Engineer: The target is a STAS domain-containing protein from Geodermatophilus, and the site spans helices and a neighbouring strand. The binder is a nanobody.

Target sequence: MSQGTADTTTSGDPWTGADTRPQAPSFTATLDQVHGVVRTRGHLDALAADLLSGSIVALQRQGHRELTVQLRPLATIDADARRLLTDLAGRLAVDGVRLTFE

Starting binder: EVQLVESGGGLVQPGGSLRLSCAASGFDFELFPMYWVRQAPGKGLEWVATILAFTGKTYYVDSVKGRFTISRDNAKKSLYLQMNSLRAEDTAVYYCARPSLSFEIDPDPRGAFDYRGQGTLVTVSS

Predicted starting complex, target first:
Amino acid sequence: MSQGTADTTTSGDPWTGADTRPQAPSFTATLDQVHGVVRTRGHLDALAADLLSGSIVALQRQGHRELTVQLRPLATIDADARRLLTDLAGRLAVDGVRLTFE
Amino acid sequence: EVQLVESGGGLVQPGGSLRLSCAASGFDFELFPMYWVRQAPGKGLEWVATILAFTGKTYYVDSVKGRFTISRDNAKKSLYLQMNSLRAEDTAVYYCARPSLSFEIDPDPRGAFDYRGQGTLVTVSS
């Protein structure tokens, strides 16, 4: 049920040669490429917002005219993250694409 | 098909400099933050540096701050690491990497990526 791109999660990833996994969770996202929806969990810091922005633009490039980001149950958004997403929403609106945050 | 190809490694004396390059293909490079990570002989992976896609902000592990500079050229789909004042402890295989949205994300993203290249070896020895 992977959304568009195969999500290869592997135990024994050589990146983790010290045997410790996983990192403390901070942010996750799932893309619904059929409906143009991104479902998120966790804290939205600058890195998370940058990755989320890339996912949103990728969905726009697939032809979606209405995109939804579900932030529930997001408790906090860093100021830089909010500014990045606000700027992105403005740019998408110029292209006729509505970005909604729920 | 996503490909990341590192180059620019080699043998260098302590105090020397190298510039690593990473050529990306098969994805919209400009939409992703990118990492450099390294693996010293017999050690686990260590995150080295991050550059964000939209803001261009950079982050570095403390041991390389002031010595290494990460940069990108989206038109050339390329990532770079300028390494100055190299030390013996910088000896490692260096990889560029693309983070994954399906993993946990934090400022020190050990193990939080989908793809990496084959690596380029940097050896710092007199």

Analyst: All structures and binding effects here are predicted, not measured. Numbering runs sequentially along each chain, without an antibody scheme. Each variant changes the template, meaning the best binder so far.

Engineer: Will alanine 53 to lysine with phenylalanine 54 to arginine, in CDR2, let the binder engage more strongly?

Analyst: No, less strongly, by prediction. Lys53 adds a hydrogen bond to target Ser53, but Arg54 loses the ring's contacts with target Asp50, Ser53 and Gly54, and the binder shifts.

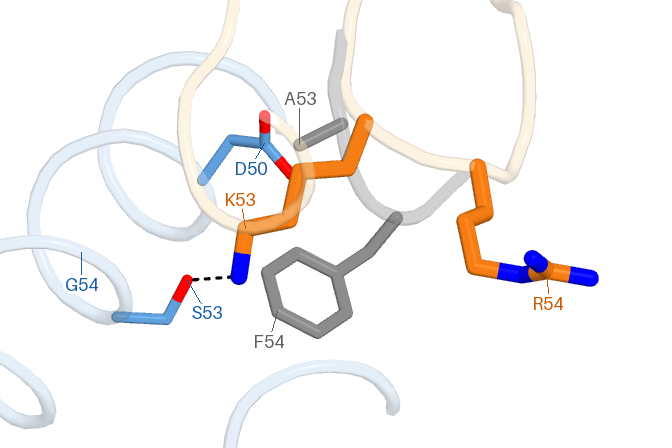
Alanine 53 to lysine and phenylalanine 54 to arginine, old side chains gray and new orange, with target Asp50, Ser53 and Gly54 blue. Dashes in these pictures mark polar contacts in a single prediction; the text counts only contacts that most of the models share.

Engineer: What do leucine 31 to phenylalanine, threonine 55 to aspartate and leucine 101 to phenylalanine do?

Analyst: They greatly weaken predicted binding, leaving no reliable placement. In CDR1, Leu31 rests against target Val57, Ala58 and Arg61. Larger rings may crowd the interface, and Asp55 may repel target Asp50.

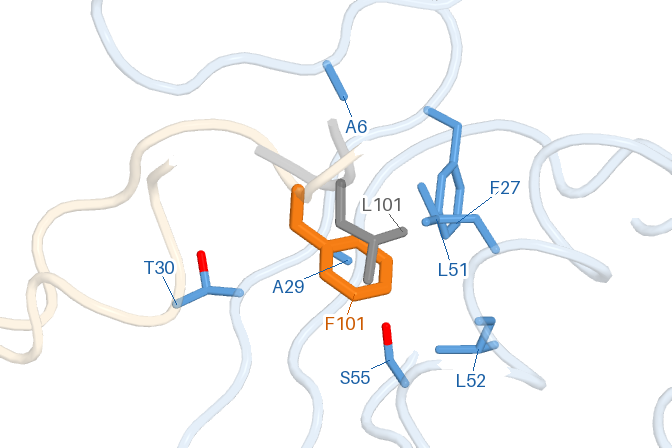
Leucine 101 to phenylalanine near target Phe27, Leu51 and Ser55.

Engineer: If the template acquires leucine 31 to tryptophan, leucine 52 to arginine and serine 102 to valine, which way does binding move?

Analyst: Sharply downward, most likely. The pose is uncertain, but arginine plausibly brings unwelcome charge where the binder's Leu52 meets nonpolar target Ala46 and Leu47, and tryptophan may be too bulky.

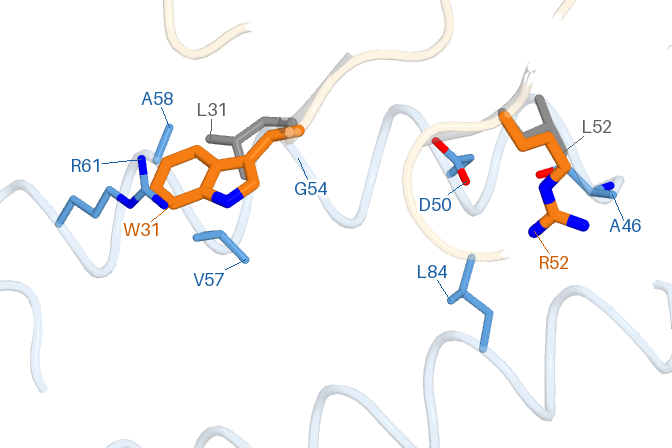
Leucine 31 to tryptophan and leucine 52 to arginine near target Ala46, Asp50 and Val57.

Engineer: True or false: glutamate 30 to aspartate with leucine 31 to glycine favors binding.

Analyst: False; the pair is predicted to disfavor it heavily, with no dependable complex. Glycine removes the leucine's nonpolar surface, while aspartate shortens an acid that pairs with target Arg61.

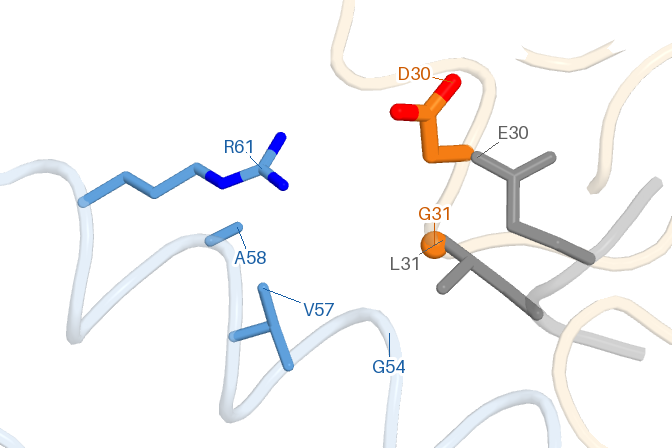
Glutamate 30 to aspartate and leucine 31 to glycine near target Val57, Ala58 and Arg61.

Engineer: How do alanine 53 to lysine, phenylalanine 54 to isoleucine and glutamate 104 to aspartate affect recognition?

Analyst: Modelled recognition suffers. Ile54 keeps the backbone hydrogen bond to target Asp50 but trades target Ser53 and Gly54 for Leu84; a flat ring may cover this helix better. Asp104 bonds to target Thr28, while binder Glu30 loses its salt bridge.

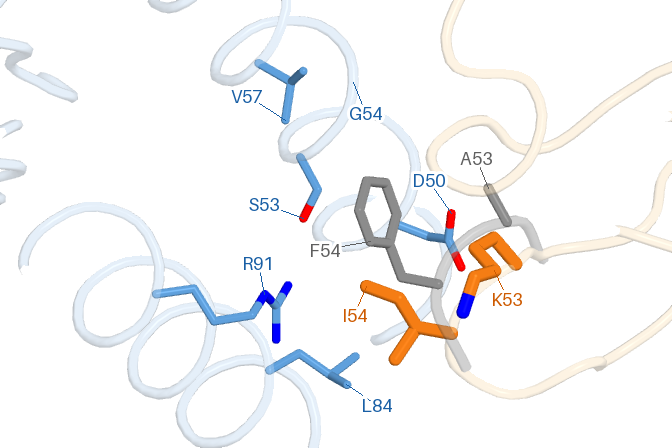
Alanine 53 to lysine and phenylalanine 54 to isoleucine near target Asp50, Gly54 and Leu84.

Engineer: Is the variant with aspartate 28 to arginine and leucine 101 to lysine tighter or looser?

Analyst: Much looser, as computed, with no trustworthy pose. Binder Asp28 forms a salt bridge with target Arg61, so reversing its charge probably creates repulsion, though the lysine could also contribute.

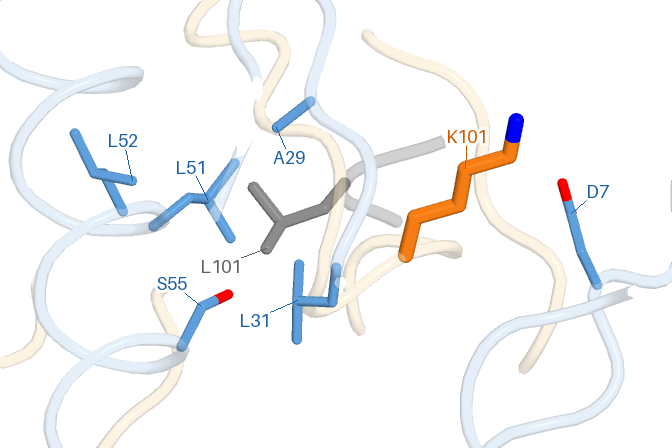
Leucine 101 to lysine near target Leu31, Leu51 and Ser55.

Engineer: Will leucine 52 to tyrosine alone make the binder engage more strongly?

Analyst: No, weaker engagement is expected. Tyrosine keeps target Leu47 and Asp50 but loses Ala46. Its bulk seems to displace the binder, whose Ile105 loses its backbone pairing with target Phe27.

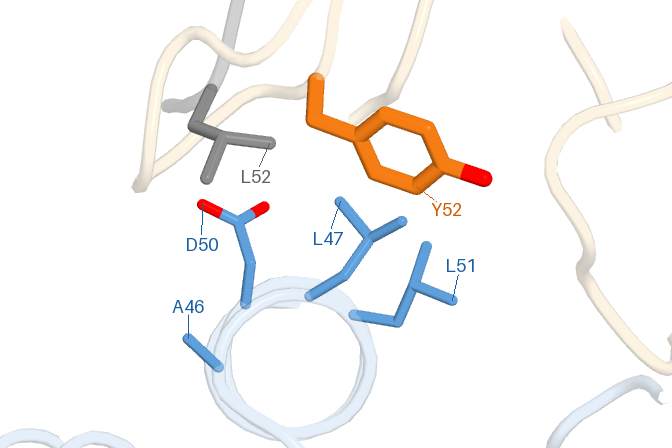
Leucine 52 to tyrosine near target Ala46, Leu47 and Asp50.

Engineer: What does proline 99 to threonine, in CDR3, do?

Analyst: It strengthens predicted binding and enters the template. Threonine has less contact with target Leu51 than proline, but binder Leu101 now reaches target Ala58. Removing proline's backbone constraint may let the loop settle.

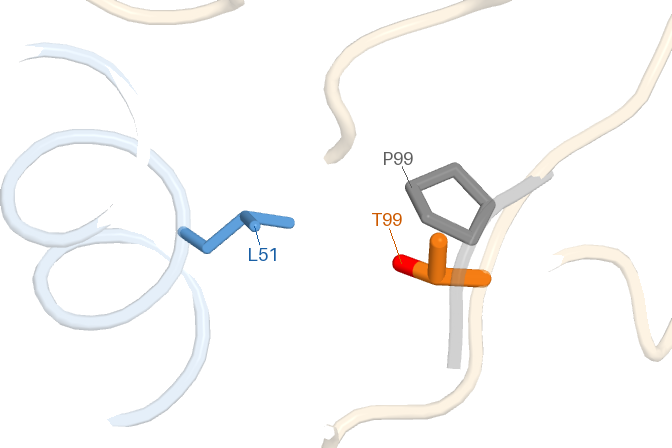
Proline 99 to threonine near target Leu51.

Engineer: Suppose CDR2 acquires leucine 52 to proline, phenylalanine 54 to leucine and tyrosine 59 to leucine. Where does binding go?

Analyst: Far downward, most likely, with no credible placement. Proline may distort the loop facing target Asp50, and Leu54 lacks the ring that covers target Ser53 and Gly54.

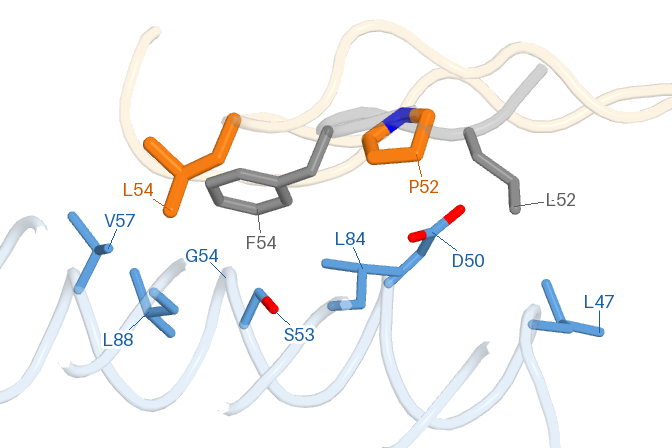
Leucine 52 to proline and phenylalanine 54 to leucine near target Leu47, Asp50 and Gly54.

Engineer: True or false: leucine 31 to asparagine, phenylalanine 103 to tyrosine and aspartate 106 to glycine favor binding.

Analyst: False; computed binding falls steeply. Polar Asn31 retains only target Val57. In CDR3, Tyr103 gains hydrogen bonds to the target backbone but loses packing against target Leu52, and glycine may loosen the loop.

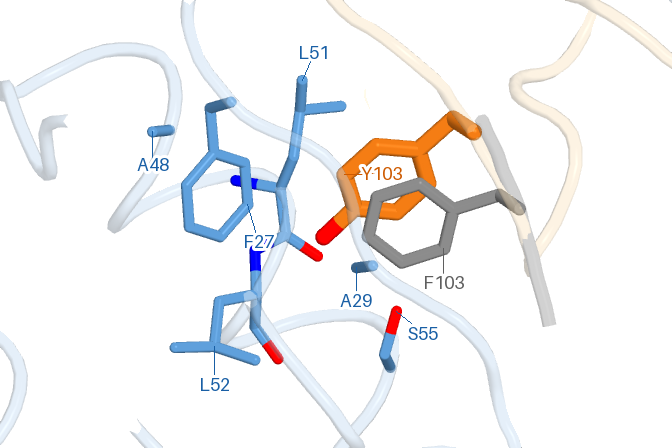
Phenylalanine 103 to tyrosine near target Phe27, Leu51 and Leu52.

Engineer: Help me understand how proline 33 to alanine, glycine 111 to proline and phenylalanine 113 to leucine affect recognition.

Analyst: Predicted recognition improves greatly, and all three join the template. Ala33 largely releases target Leu51, while Pro111 and Leu113 in CDR3 newly meet target Trp15, as does framework Val37 in the shifted pose. Enclosing that large ring plausibly helps, though no single change can take the credit.

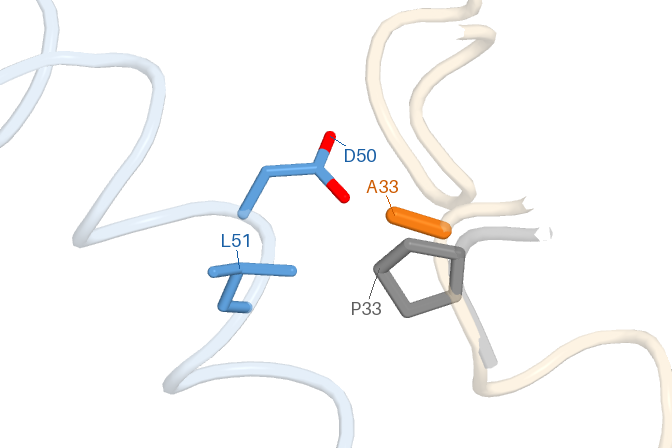
Proline 33 to alanine near target Asp50 and Leu51.

Engineer: Is the threonine 55 to asparagine variant tighter or looser?

Analyst: Looser, by prediction. Asparagine keeps the backbone bond to target Asp50 but loses the side-chain bond and the contact with target Leu84. Threonine's hydroxyl and methyl apparently suit this mixed surface.

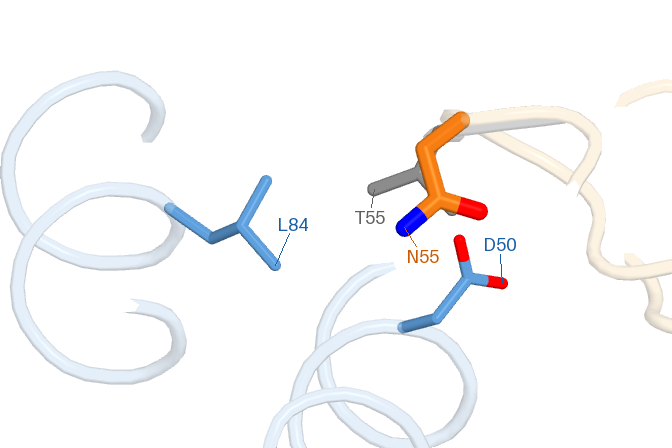
Threonine 55 to asparagine near target Asp50 and Leu84.

Engineer: Will phenylalanine 103 to tryptophan, arginine 110 to leucine and leucine 113 to phenylalanine strengthen engagement?

Analyst: No, modelled engagement weakens. Phe103 nestles among target Phe27, Ala29, Leu51 and Leu52; tryptophan, perhaps too large, reaches only Ala29. Binder positions 110 and 113 both release target Trp15.

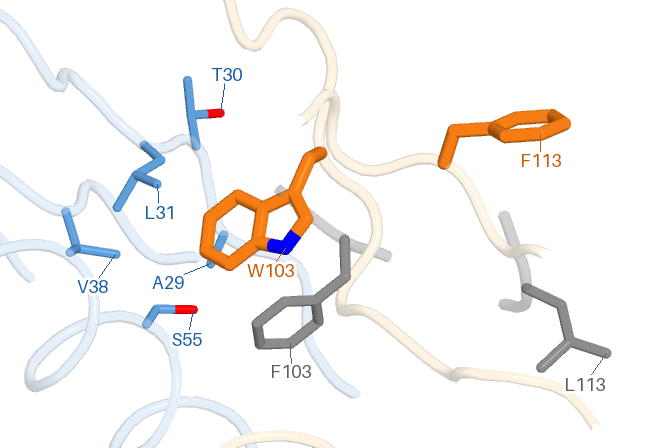
Phenylalanine 103 to tryptophan and leucine 113 to phenylalanine, with target Ala29, Thr30 and Leu31.

Engineer: What does isoleucine 105 to alanine do?

Analyst: Nothing notable; predicted binding holds steady and the template stays. Alanine loses target Leu47 and Leu51 but keeps the backbone pairing with target Phe27, which may matter more than side-chain size.

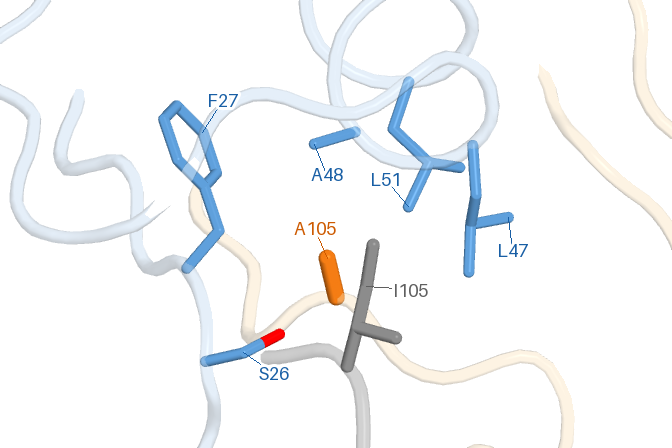
Isoleucine 105 to alanine near target Phe27, Leu47 and Leu51.

Engineer: With phenylalanine 103 to aspartate and arginine 110 to tyrosine, which way would binding move?

Analyst: Steeply downward, most likely. Asp103 abandons the hydrophobic pocket, presumably because burying a charge is costly, and Tyr110 loses the arginine's contacts with target Trp15 and Ala18.

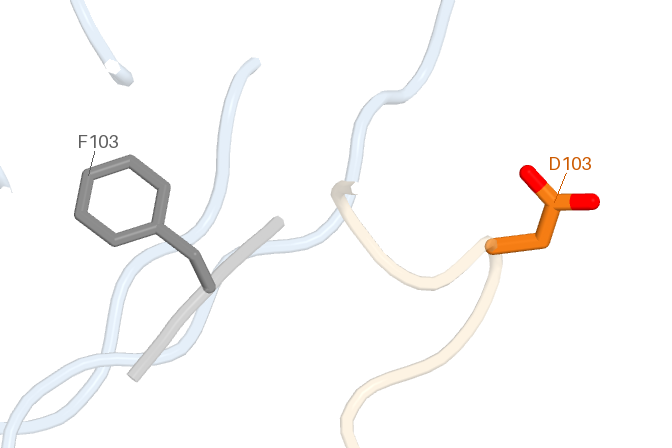
Phenylalanine 103 to aspartate, with no target residue close enough to show.

Engineer: True or false: leucine 31 to threonine with phenylalanine 54 to asparagine favors binding.

Analyst: False; expected binding is far weaker. Thr31 keeps only target Val57, and Asn54 only target Asp50. These smaller, polar side chains probably leave too much of the helix uncovered.

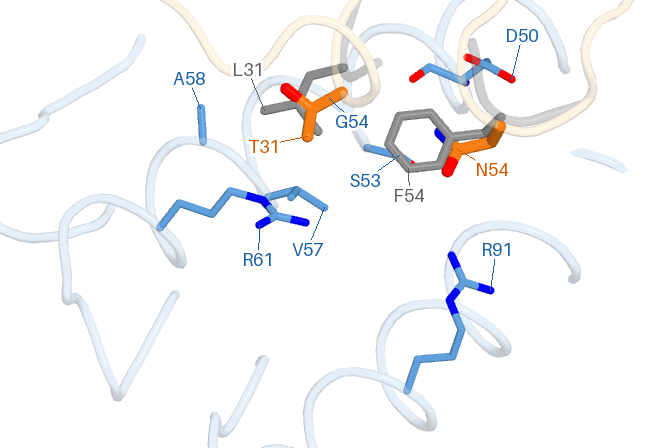
Leucine 31 to threonine and phenylalanine 54 to asparagine near target Asp50, Val57 and Arg61.

Engineer: How does recognition respond to glutamate 30 to aspartate with proline 109 to glycine?

Analyst: It improves in the prediction, and the template takes both. Asp30 preserves the salt bridge to target Arg61, and Gly109 only grazes target Leu47. Binder Trp47 gains target Trp15 and binder Pro111 gains target Leu51, perhaps through loop flexibility, although some framework hydrogen bonds disappear. This suggests Gly31 is the liability in the earlier Asp30 variant.

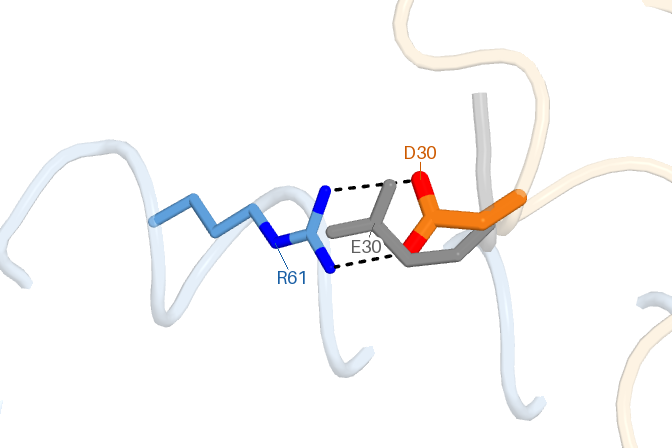
Glutamate 30 to aspartate near target Arg61.

Engineer: Is the aspartate 106 to serine variant tighter or looser?

Analyst: Neither; computed affinity roughly matches the template, which stays. Either residue bonds to target Ser26 through its own backbone, which may explain the tolerance.

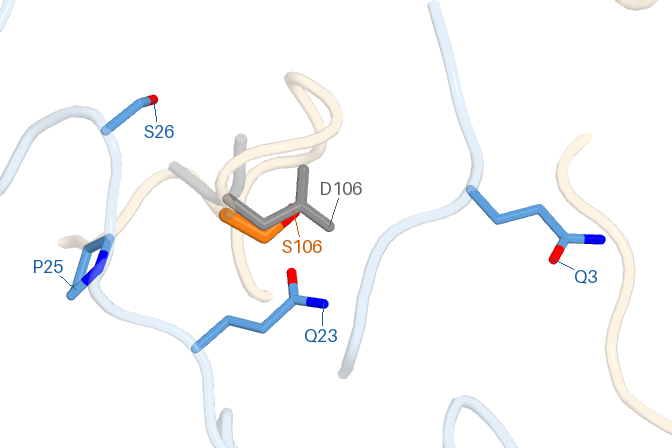
Aspartate 106 to serine near target Pro25 and Ser26.

Engineer: Will alanine 112 to asparagine with aspartate 114 to alanine let the binder engage more strongly?

Analyst: No, about as strongly by prediction, so neither is kept. The original CDR3 residues only skim the target around Thr8, so there seems little to lose.

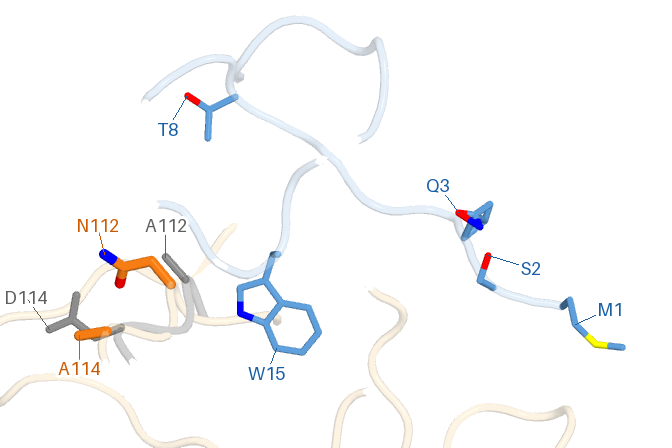
Alanine 112 to asparagine and aspartate 114 to alanine near target Thr8 and Trp15.

Engineer: Which design ranks highest overall?

Analyst: The one carrying Asp30, Ala33, Thr99, Gly109, Pro111 and Leu113. It is predicted to bind far better than the start, with a confidently modelled interface.

Its sequence: EVQLVESGGGLVQPGGSLRLSCAASGFDFDLFAMYWVRQAPGKGLEWVATILAFTGKTYYVDSVKGRFTISRDNAKKSLYLQMNSLRAEDTAVYYCARTSLSFEIDPDGRPALDYRGQGTLVTVSS

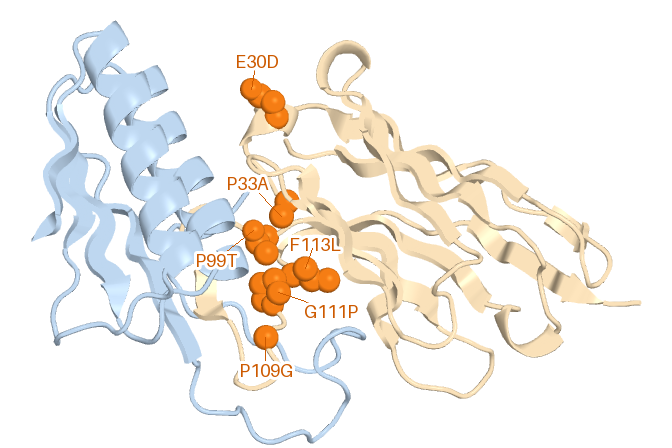
The final complex, target pale blue and binder pale orange, with side chains that differ from the start as orange spheres.

Engineer: What does this target want from a binder?

Analyst: Along the helix, the predictions favor acids at binder positions 28 and 30 facing target Arg61, leucines at binder 31 and 52, and binder Phe54 and Thr55 around target Asp50. In CDR3 they favor Phe103 in the hydrophobic pocket, backbone pairing with the target strand, threonine over proline at 99, and Arg110, Pro111 and Leu113 joining the framework around target Trp15. Binder positions 105, 106, 112 and 114 tolerate the substitutions tried.

They disfavor extra bulk at binder 52 and asparagine at 55. Less certainly, since these changes come in combinations, they argue against a positive charge at 28 and against replacing the binder's Leu31, Phe54 or Phe103.